# Reshaping a Nanobody Interface, Swap by Swap

The target is a cystatin-B-like protein from Polypteridae: MAEVHGGWTAIKPADSNVKAICKEVRPDVEKRVGKSFEEFTPLQYTSLQKKGIDYWIKVHVGGEDSLHMKAHHSFGTFGEGTKIIIVDAKKSADELVPK

The starting nanobody, with residues counted sequentially along the chain as in the target: QVQLVESGGGLVQAGDSLRLSCAASGRTDNFLAAGWFRQALGKEREFVAVIFWISGRTYYTDSVKGRFTISRDNAKNTVYLQMNSLKPEDTAVYYCARGTSLRGKRYTRADKYDYWGQGTQVTVSS

A model of the two together, with the target as the first chain:
Amino acid sequence: MAEVHGGWTAIKPADSNVKAICKEVRPDVEKRVGKSFEEFTPLQYTSLQKKGIDYWIKVHVGGEDSLHMKAHHSFGTFGEGTKIIIVDAKKSADELVPK
Amino acid sequence: QVQLVESGGGLVQAGDSLRLSCAASGRTDNFLAAGWFRQALGKEREFVAVIFWISGRTYYTDSVKGRFTISRDNAKNTVYLQMNSLKPEDTAVYYCARGTSLRGKRYTRADKYDYWGQGTQVTVSS
């Protein structure tokens, strides 16, 4: 499994936390891109600890199409939250490279 | 459809320990938080503890800090409340809860949580 530069973890298959993040942010992603997806399946991710957690996630959206998304999970005095930072349209064959 | 079942309540003496369990079953959603609340006779339901899935962070109401520990076992879809050094004022029905959204509401509020158990009685005698 390849390690990624800049303190990001090795790329991992989507786990229950990343699946929960994707469920939480899906409406925001769909609003941002202006369409509803029939499929929204997280495949892989990497993360970076930085006053919270940055996630870079590959999400399959049907056929040979995927999204590469950056989400930031923050911790506050009254709870936690996740915001979408970047949404890039990609092909499923494209390698997940955090930015 | 999610169903939460608490277990582990009972009658104990002051100073004793007790561990509550909250097993989730059915068609589980992706949870983002789990909480414990309690309701003493004649009082409103109050926040006890929360654990967040993503961060692993835990938070407690002041009266239980240092005595109670919330934890989870992902493989069993179970959340626990370890209660040490129990006091008579801990007597209450304890409810577990699960939240599927982190939006908008403070974790100490009951309406933050989408699913609730039926409650388990904990009685602490002098």

Every structure and every outcome described here was computed; none was measured in a laboratory.

## 1. R106W and Y107H

The first mutant changed two neighbours in the binder's CDR3 loop, R106W and Y107H. In the starting design, which served as the baseline, R106 lay against the target's F78, and Y107 touched F78 and G79.

The mutant was a poorer predicted binder, so the baseline stayed as it was. W106 kept its contact with F78. H107 gained hydrogen bonds to F78 through both its backbone and its side chain, but lost G79. Elsewhere, the binder's R103 lost its salt bridge with the target's E24, and L32 moved off that same residue. Losing a charge pair may have cost more than the new hydrogen bonds returned.

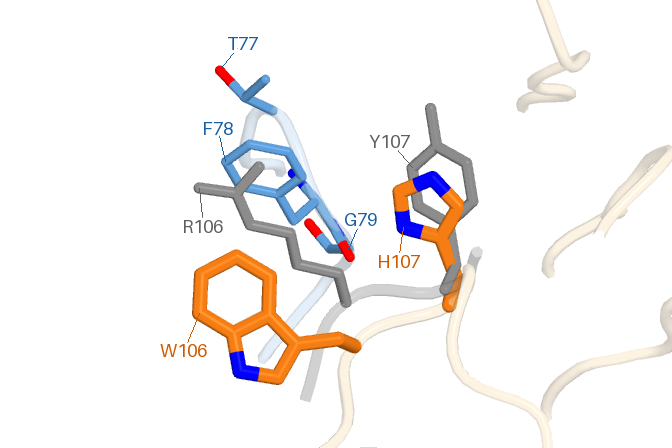
Close-up of R106W and Y107H near the target's F78 and G79, with old side chains in gray, new ones in orange and target residues in blue. Here and below, any dashes link polar atoms that lie close in one sampled model; a bond that most other predictions lack is treated as absent in the text.

## 2. I54W and L102I

The next mutant paired I54W in CDR2 with L102I in CDR3. In the baseline, I54 nestled against the target's N17, I21 and H73. L102 made a backbone hydrogen bond to E24 and touched E80 and G81.

Predicted binding was sharply reduced, and neither swap was kept. The model did not settle on a reliable pose, so no new contacts can be read from it. Tryptophan is much larger than isoleucine, and crowding at position 54 is one possible reason, though the two swaps were not separated.

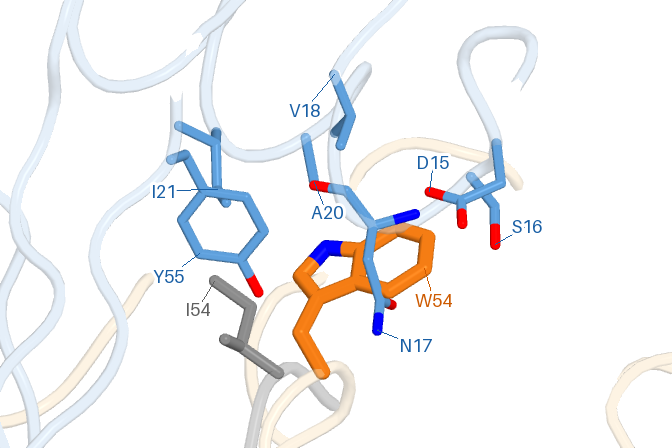
Close-up of I54W, laid onto the earlier design's pose, near the target's N17, I21 and Y55.

## 3. F52L and R103Y

This mutant joined F52L in CDR2 to R103Y in CDR3. F52 rested on the target's G79 and E80. R103 formed salt bridges with E24 and D28, and its side chain also hydrogen-bonded to the backbone of E24.

The result was a far poorer predicted binder, and the baseline was unchanged. Again the modelled placement was too uncertain to give contacts. Tyrosine carries no positive charge to pair with the two acidic target residues, which may have contributed; the smaller, non-aromatic leucine may have too.

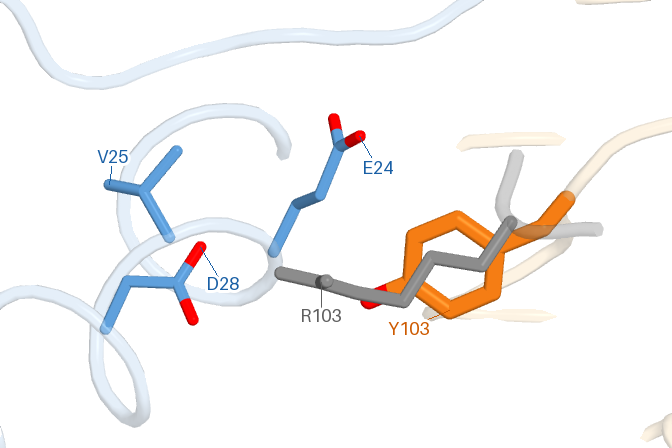
Close-up of R103Y near the target's E24 and D28.

## 4. K105V and Y107L

Both swaps here fell in CDR3: K105V and Y107L. K105 had no steady contact with the target, whereas Y107 sat against F78 and G79.

Predicted binding dropped by a wide margin, so the starting design remained the baseline. With no dependable pose, the fate of the F78 contact is unknown. Leucine lacks both the aromatic ring and the hydroxyl of tyrosine, which makes Y107L a reasonable suspect, but K105V cannot be cleared.

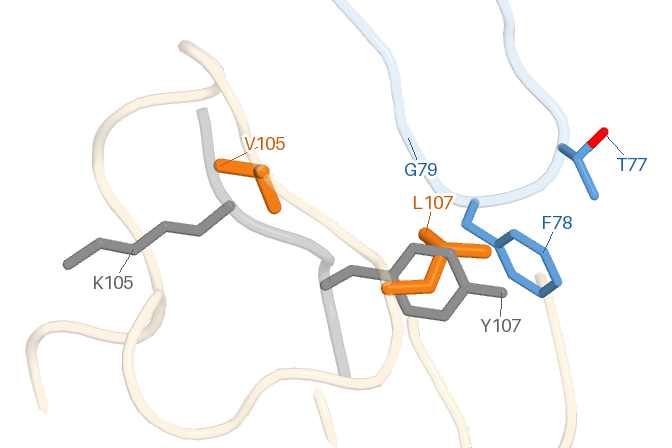
Close-up of K105V and Y107L near the target's F78 and G79.

## 5. D29G, F52V and S55N

Three swaps came together: D29G in CDR1, with F52V and S55N in CDR2. D29 made no steady contact. F52 covered the target's G79 and E80, while S55 touched F75 and hydrogen-bonded to E80.

This was a much poorer predicted binder, and none of the three was carried forward. The model offered no trustworthy interface to inspect. Valine is far smaller than phenylalanine and would be expected to cover less of the target, but the loss cannot be assigned to one swap.

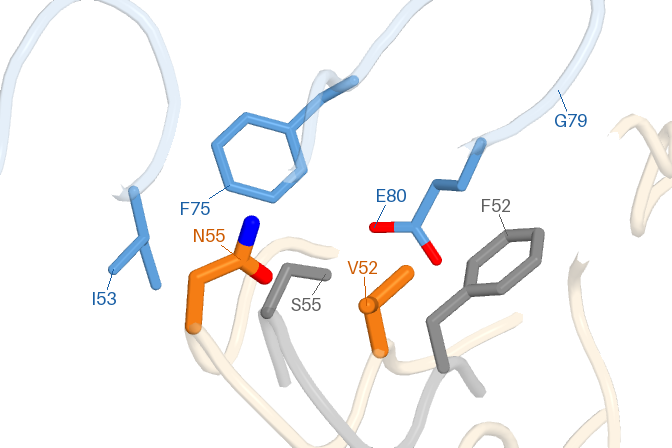
Close-up of F52V and S55N near the target's F75, G79 and E80.

## 6. I54L and R103Y

Here I54L in CDR2 was combined with R103Y in CDR3. I54 contacted N17, I21 and H73 on the target, and R103 paired with the acidic E24 and D28.

Predicted binding was again greatly reduced, leaving the baseline in place. No pose was firm enough to describe. R103Y removed the same positive charge as before, a plausible cost. I54L is a subtler change, since leucine and isoleucine are equal in size and differ only in shape, and its share is unresolved.

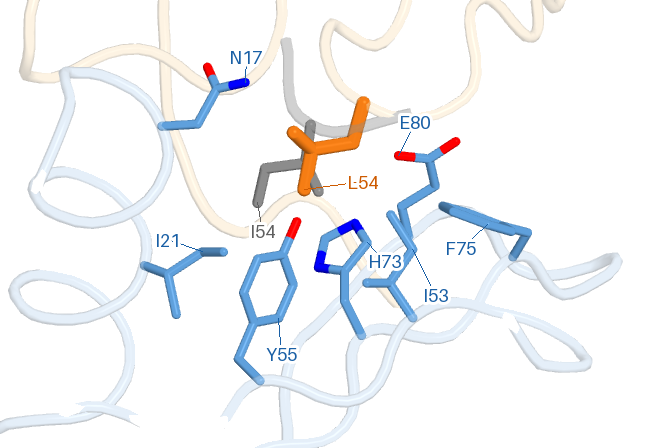
Close-up of I54L near the target's N17, I21 and H73.

## 7. N30Y and L102I

This mutant carried N30Y in CDR1 and L102I in CDR3. N30 touched the target's K23. L102 made its backbone hydrogen bond to E24 and lay against E80 and G81.

Predicted binding was about unchanged, so the swaps were not adopted. Y30 reached K19 as well as K23, but I102 kept only a slight contact with E80. Nearby, the binder's S101 gained contact with E24 as L32 lost it. These gains and losses may roughly have cancelled out.

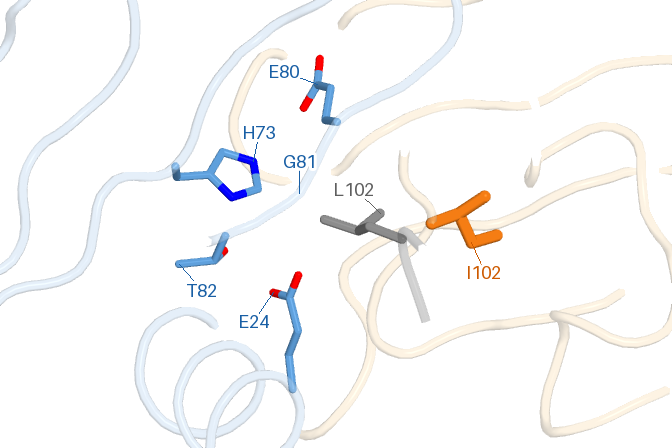
Close-up of L102I near the target's E24, E80 and G81.

## 8. D29H, L32M and T100V

Three swaps were tested together: D29H and L32M in CDR1, and T100V in CDR3. D29 had no steady contact, L32 lay against the target's A20 and E24, and T100 only grazed E24.

The mutant was a better predicted binder, and all three swaps entered the new baseline. H29 still made no steady contact. M32 kept A20 and E24 and added I21 and H73, while V100 now touched K23 and E24. L102 lost its listed contacts with E24, E80 and G81. Methionine's longer, flexible nonpolar side chain may explain the wider reach at position 32, though credit for the gain is shared.

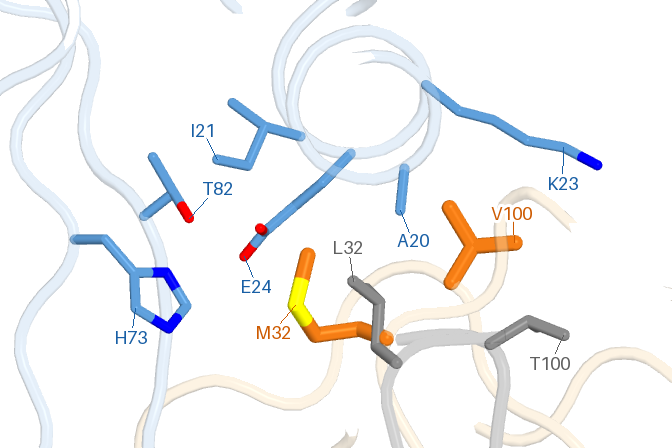
Close-up of L32M and T100V near the target's A20, I21, K23, E24 and H73.

## 9. S55W and R103Y

Against the new baseline came S55W in CDR2 and R103Y in CDR3. S55 touched the target's F75 and hydrogen-bonded to E80 through both backbone and side chain. R103 now held a salt bridge with D28 alone.

This was a poorer predicted binder, and the baseline stood. The binder shifted on the target. W55 contacted N17, I53 and F75, with hydrogen bonds to N17 and Y55, and Y103 met G81, T82 and K83. In exchange, M32 lost I21 and H73, I54 lost N17, and the D28 salt bridge disappeared. The bulk of tryptophan may have forced the shift.

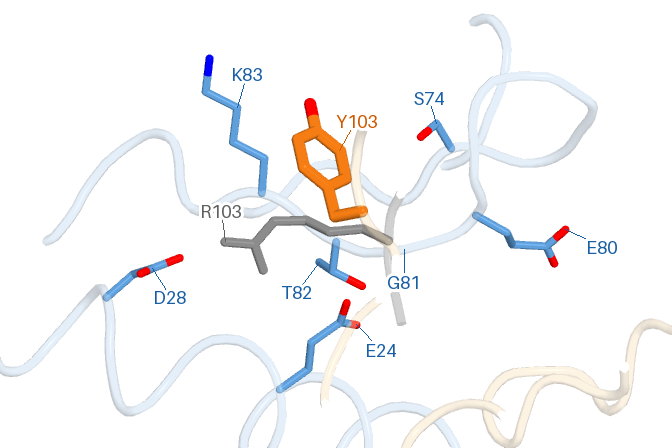
Close-up of R103Y near the target's D28, G81, T82 and K83.

## 10. N30K and F52L

N30K in CDR1 was joined with F52L in CDR2. In this baseline N30 touched the target's K19, and F52 rested on E80.

Predicted binding fell steeply, and neither swap was retained. The modelled pose was unreliable, so contacts cannot settle the matter. A lysine at position 30 would bring a positive charge towards the target's own K19, and repulsion is a likely problem, but F52L arrived at the same time.

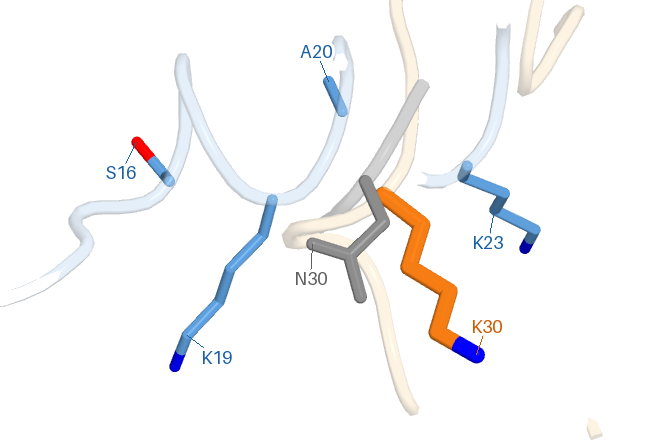
Close-up of N30K, laid onto the earlier design's pose, near the target's K19 and K23.

## 11. S55D and R103Y

This mutant combined S55D in CDR2 with R103Y in CDR3. S55 touched F75 and made its two kinds of hydrogen bond to E80; R103 paired with D28.

It was a far poorer predicted binder, and the baseline did not change. No interface could be read with confidence. Charge offers a simple inference: S55D would place an acid near the acidic E80, while R103Y removed the base facing D28.

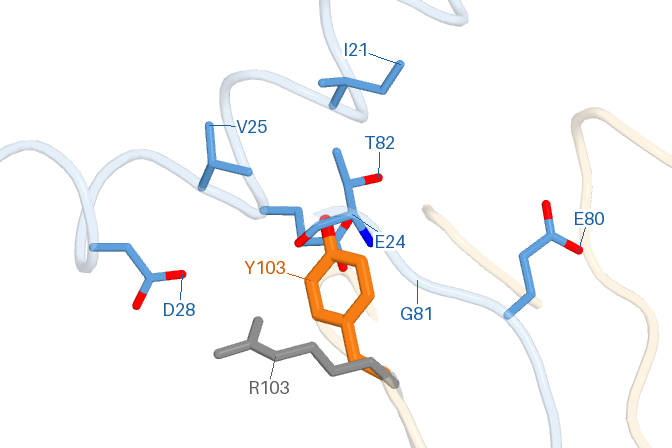
Close-up of R103Y, laid onto the earlier design's pose, near the target's D28, E80 and G81.

## 12. N30G and F52Y

N30G in CDR1 and F52Y in CDR2 were tried next. N30 touched the target's K19, and F52 lay against E80.

Predicted binding was heavily reduced, so both were dropped. Y52 actually held E80 and added G79, and S101 and L102 gained hydrogen bonds to E24. But G30 had no steady contact, the binder shifted, M32 lost I21 and H73, and V100 lost K23. The lost nonpolar contacts around M32 may have mattered, yet the contacts do not fully explain so large a drop.

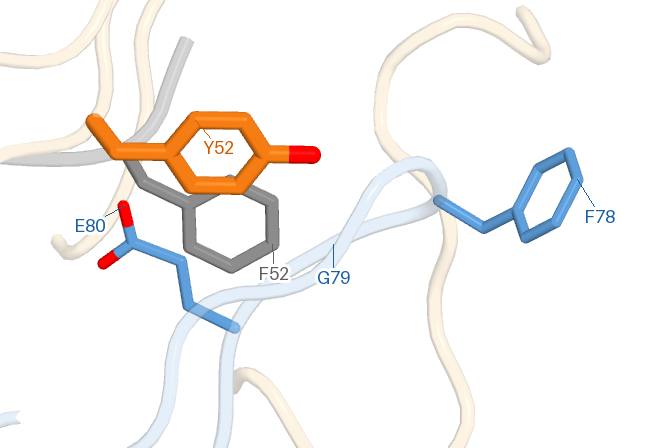
Close-up of F52Y near the target's G79 and E80.

## 13. F52K and Y107W

The swaps were F52K in CDR2 and Y107W in CDR3. F52 contacted the target's E80, and Y107 touched G79.

The outcome was a much poorer predicted binder, with the baseline kept. The pose was again too uncertain to interpret. Lysine could in principle pair with E80, but it gives up the aromatic surface of phenylalanine, which may be the greater loss. The part played by the bulkier W107 is unknown.

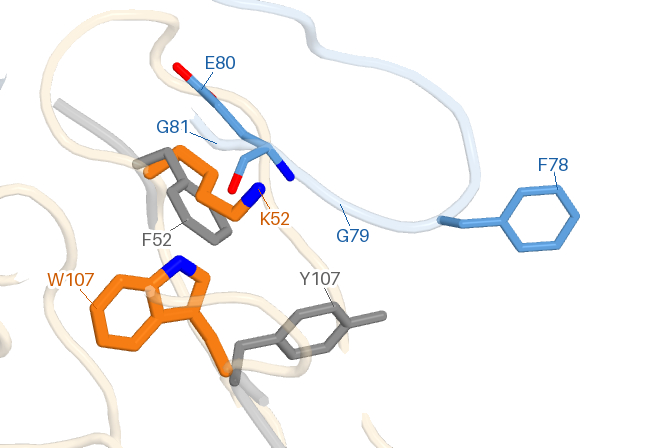
Close-up of F52K and Y107W, laid onto the earlier design's pose, near the target's G79 and E80.

## 14. H29D and N30G

Two adjacent CDR1 residues changed: H29D, which restored the starting residue, and N30G. H29 had no steady contact, while N30 touched the target's K19.

Predicted binding was improved, and both swaps joined the baseline. D29 now touched S16 and formed a salt bridge with K19, and the backbone of G30 hydrogen-bonded to S16. The opposite charges of D29 and K19 offer a natural explanation, perhaps helped by the small, flexible glycine beside them.

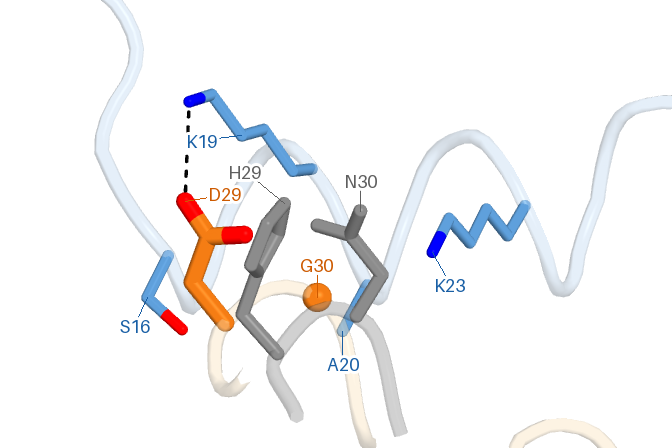
Close-up of H29D and N30G near the target's S16 and K19.

## 15. M32Q and W53N

M32Q in CDR1 was paired with W53N in CDR2. M32 contacted the target's A20, I21, E24 and H73; W53 only brushed N17.

The mutant was a far poorer predicted binder and was set aside. Q32 hydrogen-bonded to E24 but lost A20, I21 and H73, while N53 made only slight contact with N17 and A20. D29 switched its salt bridge from K19 to K23, and S55 lost its backbone hydrogen bond to E80. Polar glutamine seems a poor replacement for methionine's nonpolar contacts, although W53N may have contributed.

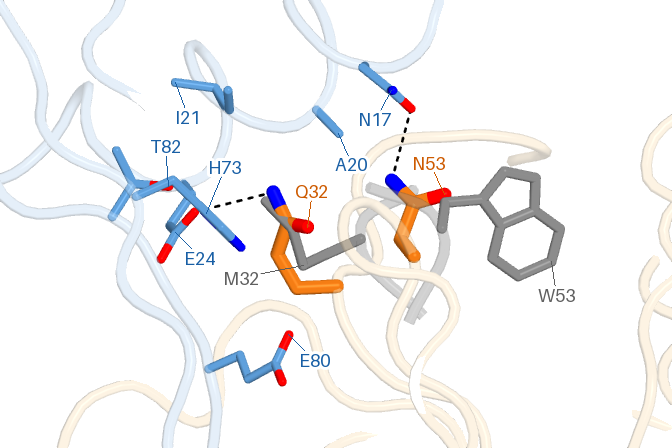
Close-up of M32Q and W53N near the target's N17, A20, I21, E24 and H73.

## 16. W53F and R57L

Both swaps lay in CDR2: W53F and R57L. W53 brushed the target's N17, and R57 rested on F75.

This was a better predicted binder, and both swaps were carried forward. The listed contacts hardly changed: F53 still grazed N17, and L57 still lay on F75. Nonpolar leucine may suit the aromatic F75 better than charged arginine, but the contacts do not show which swap produced the gain.

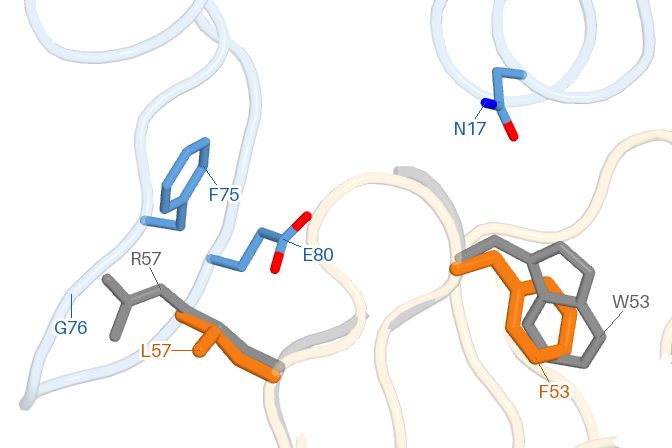
Close-up of W53F and R57L near the target's N17 and F75.

## 17. I54L and L57F

The swaps were I54L and L57F, both in CDR2. I54 touched the target's N17, I21 and H73, and L57 covered F75.

Predicted binding was greatly reduced, and the baseline kept I54 and L57. L54 and F57 touched the same target residues as their predecessors, so the contacts do not explain the drop. A less snug fit, from leucine's different shape or phenylalanine's greater bulk, is possible but unproven.

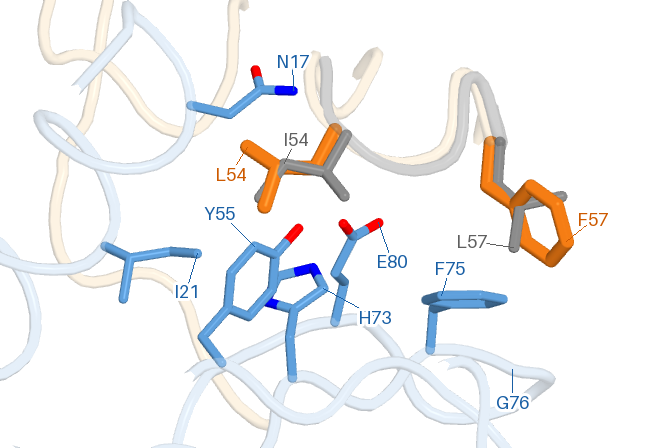
Close-up of I54L and L57F near the target's N17, I21, H73 and F75.

## The best design

The best design was the baseline left by W53F and R57L. It differs from the start by N30G, L32M, W53F, R57L and T100V, with D29 back in its original form, and it is a far better predicted binder than the starting nanobody.

The final sequence: QVQLVESGGGLVQAGDSLRLSCAASGRTDGFMAAGWFRQALGKEREFVAVIFFISGLTYYTDSVKGRFTISRDNAKNTVYLQMNSLKPEDTAVYYCARGVSLRGKRYTRADKYDYWGQGTQVTVSS

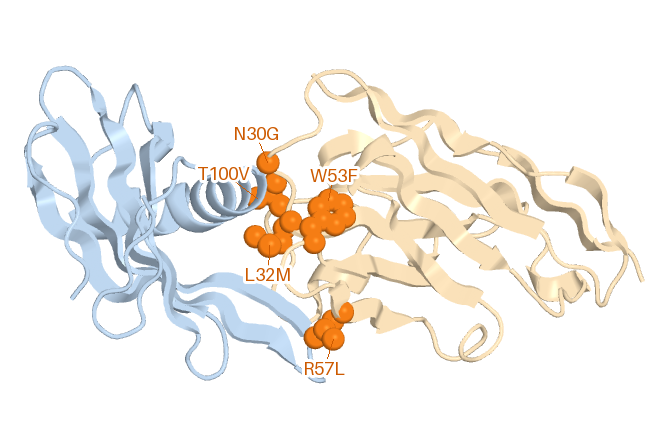
The whole final complex, with the target in pale blue, the binder in pale orange and the side chains that differ from the start as orange spheres.

## What this target wants from a binder

The predictions favor a nonpolar centre framed by matched charges. At the centre, M32 meets the target's A20, I21, E24 and H73, and I54 meets N17, I21 and H73. Position 32 appears to want a long, nonpolar side chain; polar glutamine fared badly, though alongside W53N. Position 54 is best left as isoleucine, since both mutants with leucine and the one with tryptophan were much poorer predicted binders, always with a second swap present.

Beside this centre, F52 rests on E80. Leucine, valine, tyrosine and lysine there all came with large predicted losses, so keeping phenylalanine is the safest reading, even though no swap was tested alone. S55 touches F75 and hydrogen-bonds to E80. Small, uncharged serine is favored, as asparagine, aspartate and tryptophan all appeared in poorer mutants. At position 57, leucine over F75 is favored over arginine, with some doubt because W53F came with it. Phenylalanine there remains unresolved.

At the edges, charge should complement the target. D29 pairs with K19, with G30 beside it, whereas a lysine at position 30 is a risk. R103 pairs with D28, and every mutant that replaced it with tyrosine lost predicted binding, though never as the only swap. V100, against K23 and E24, arrived with a gain it shared with other swaps.

In CDR3, Y107 is prudent to keep: histidine, leucine and tryptophan all accompanied losses. L102I, by contrast, was tolerated beside N30Y. The broader caution is that matching contacts do not guarantee a good prediction, so swaps in this tightly linked CDR2 surface are best tested one at a time.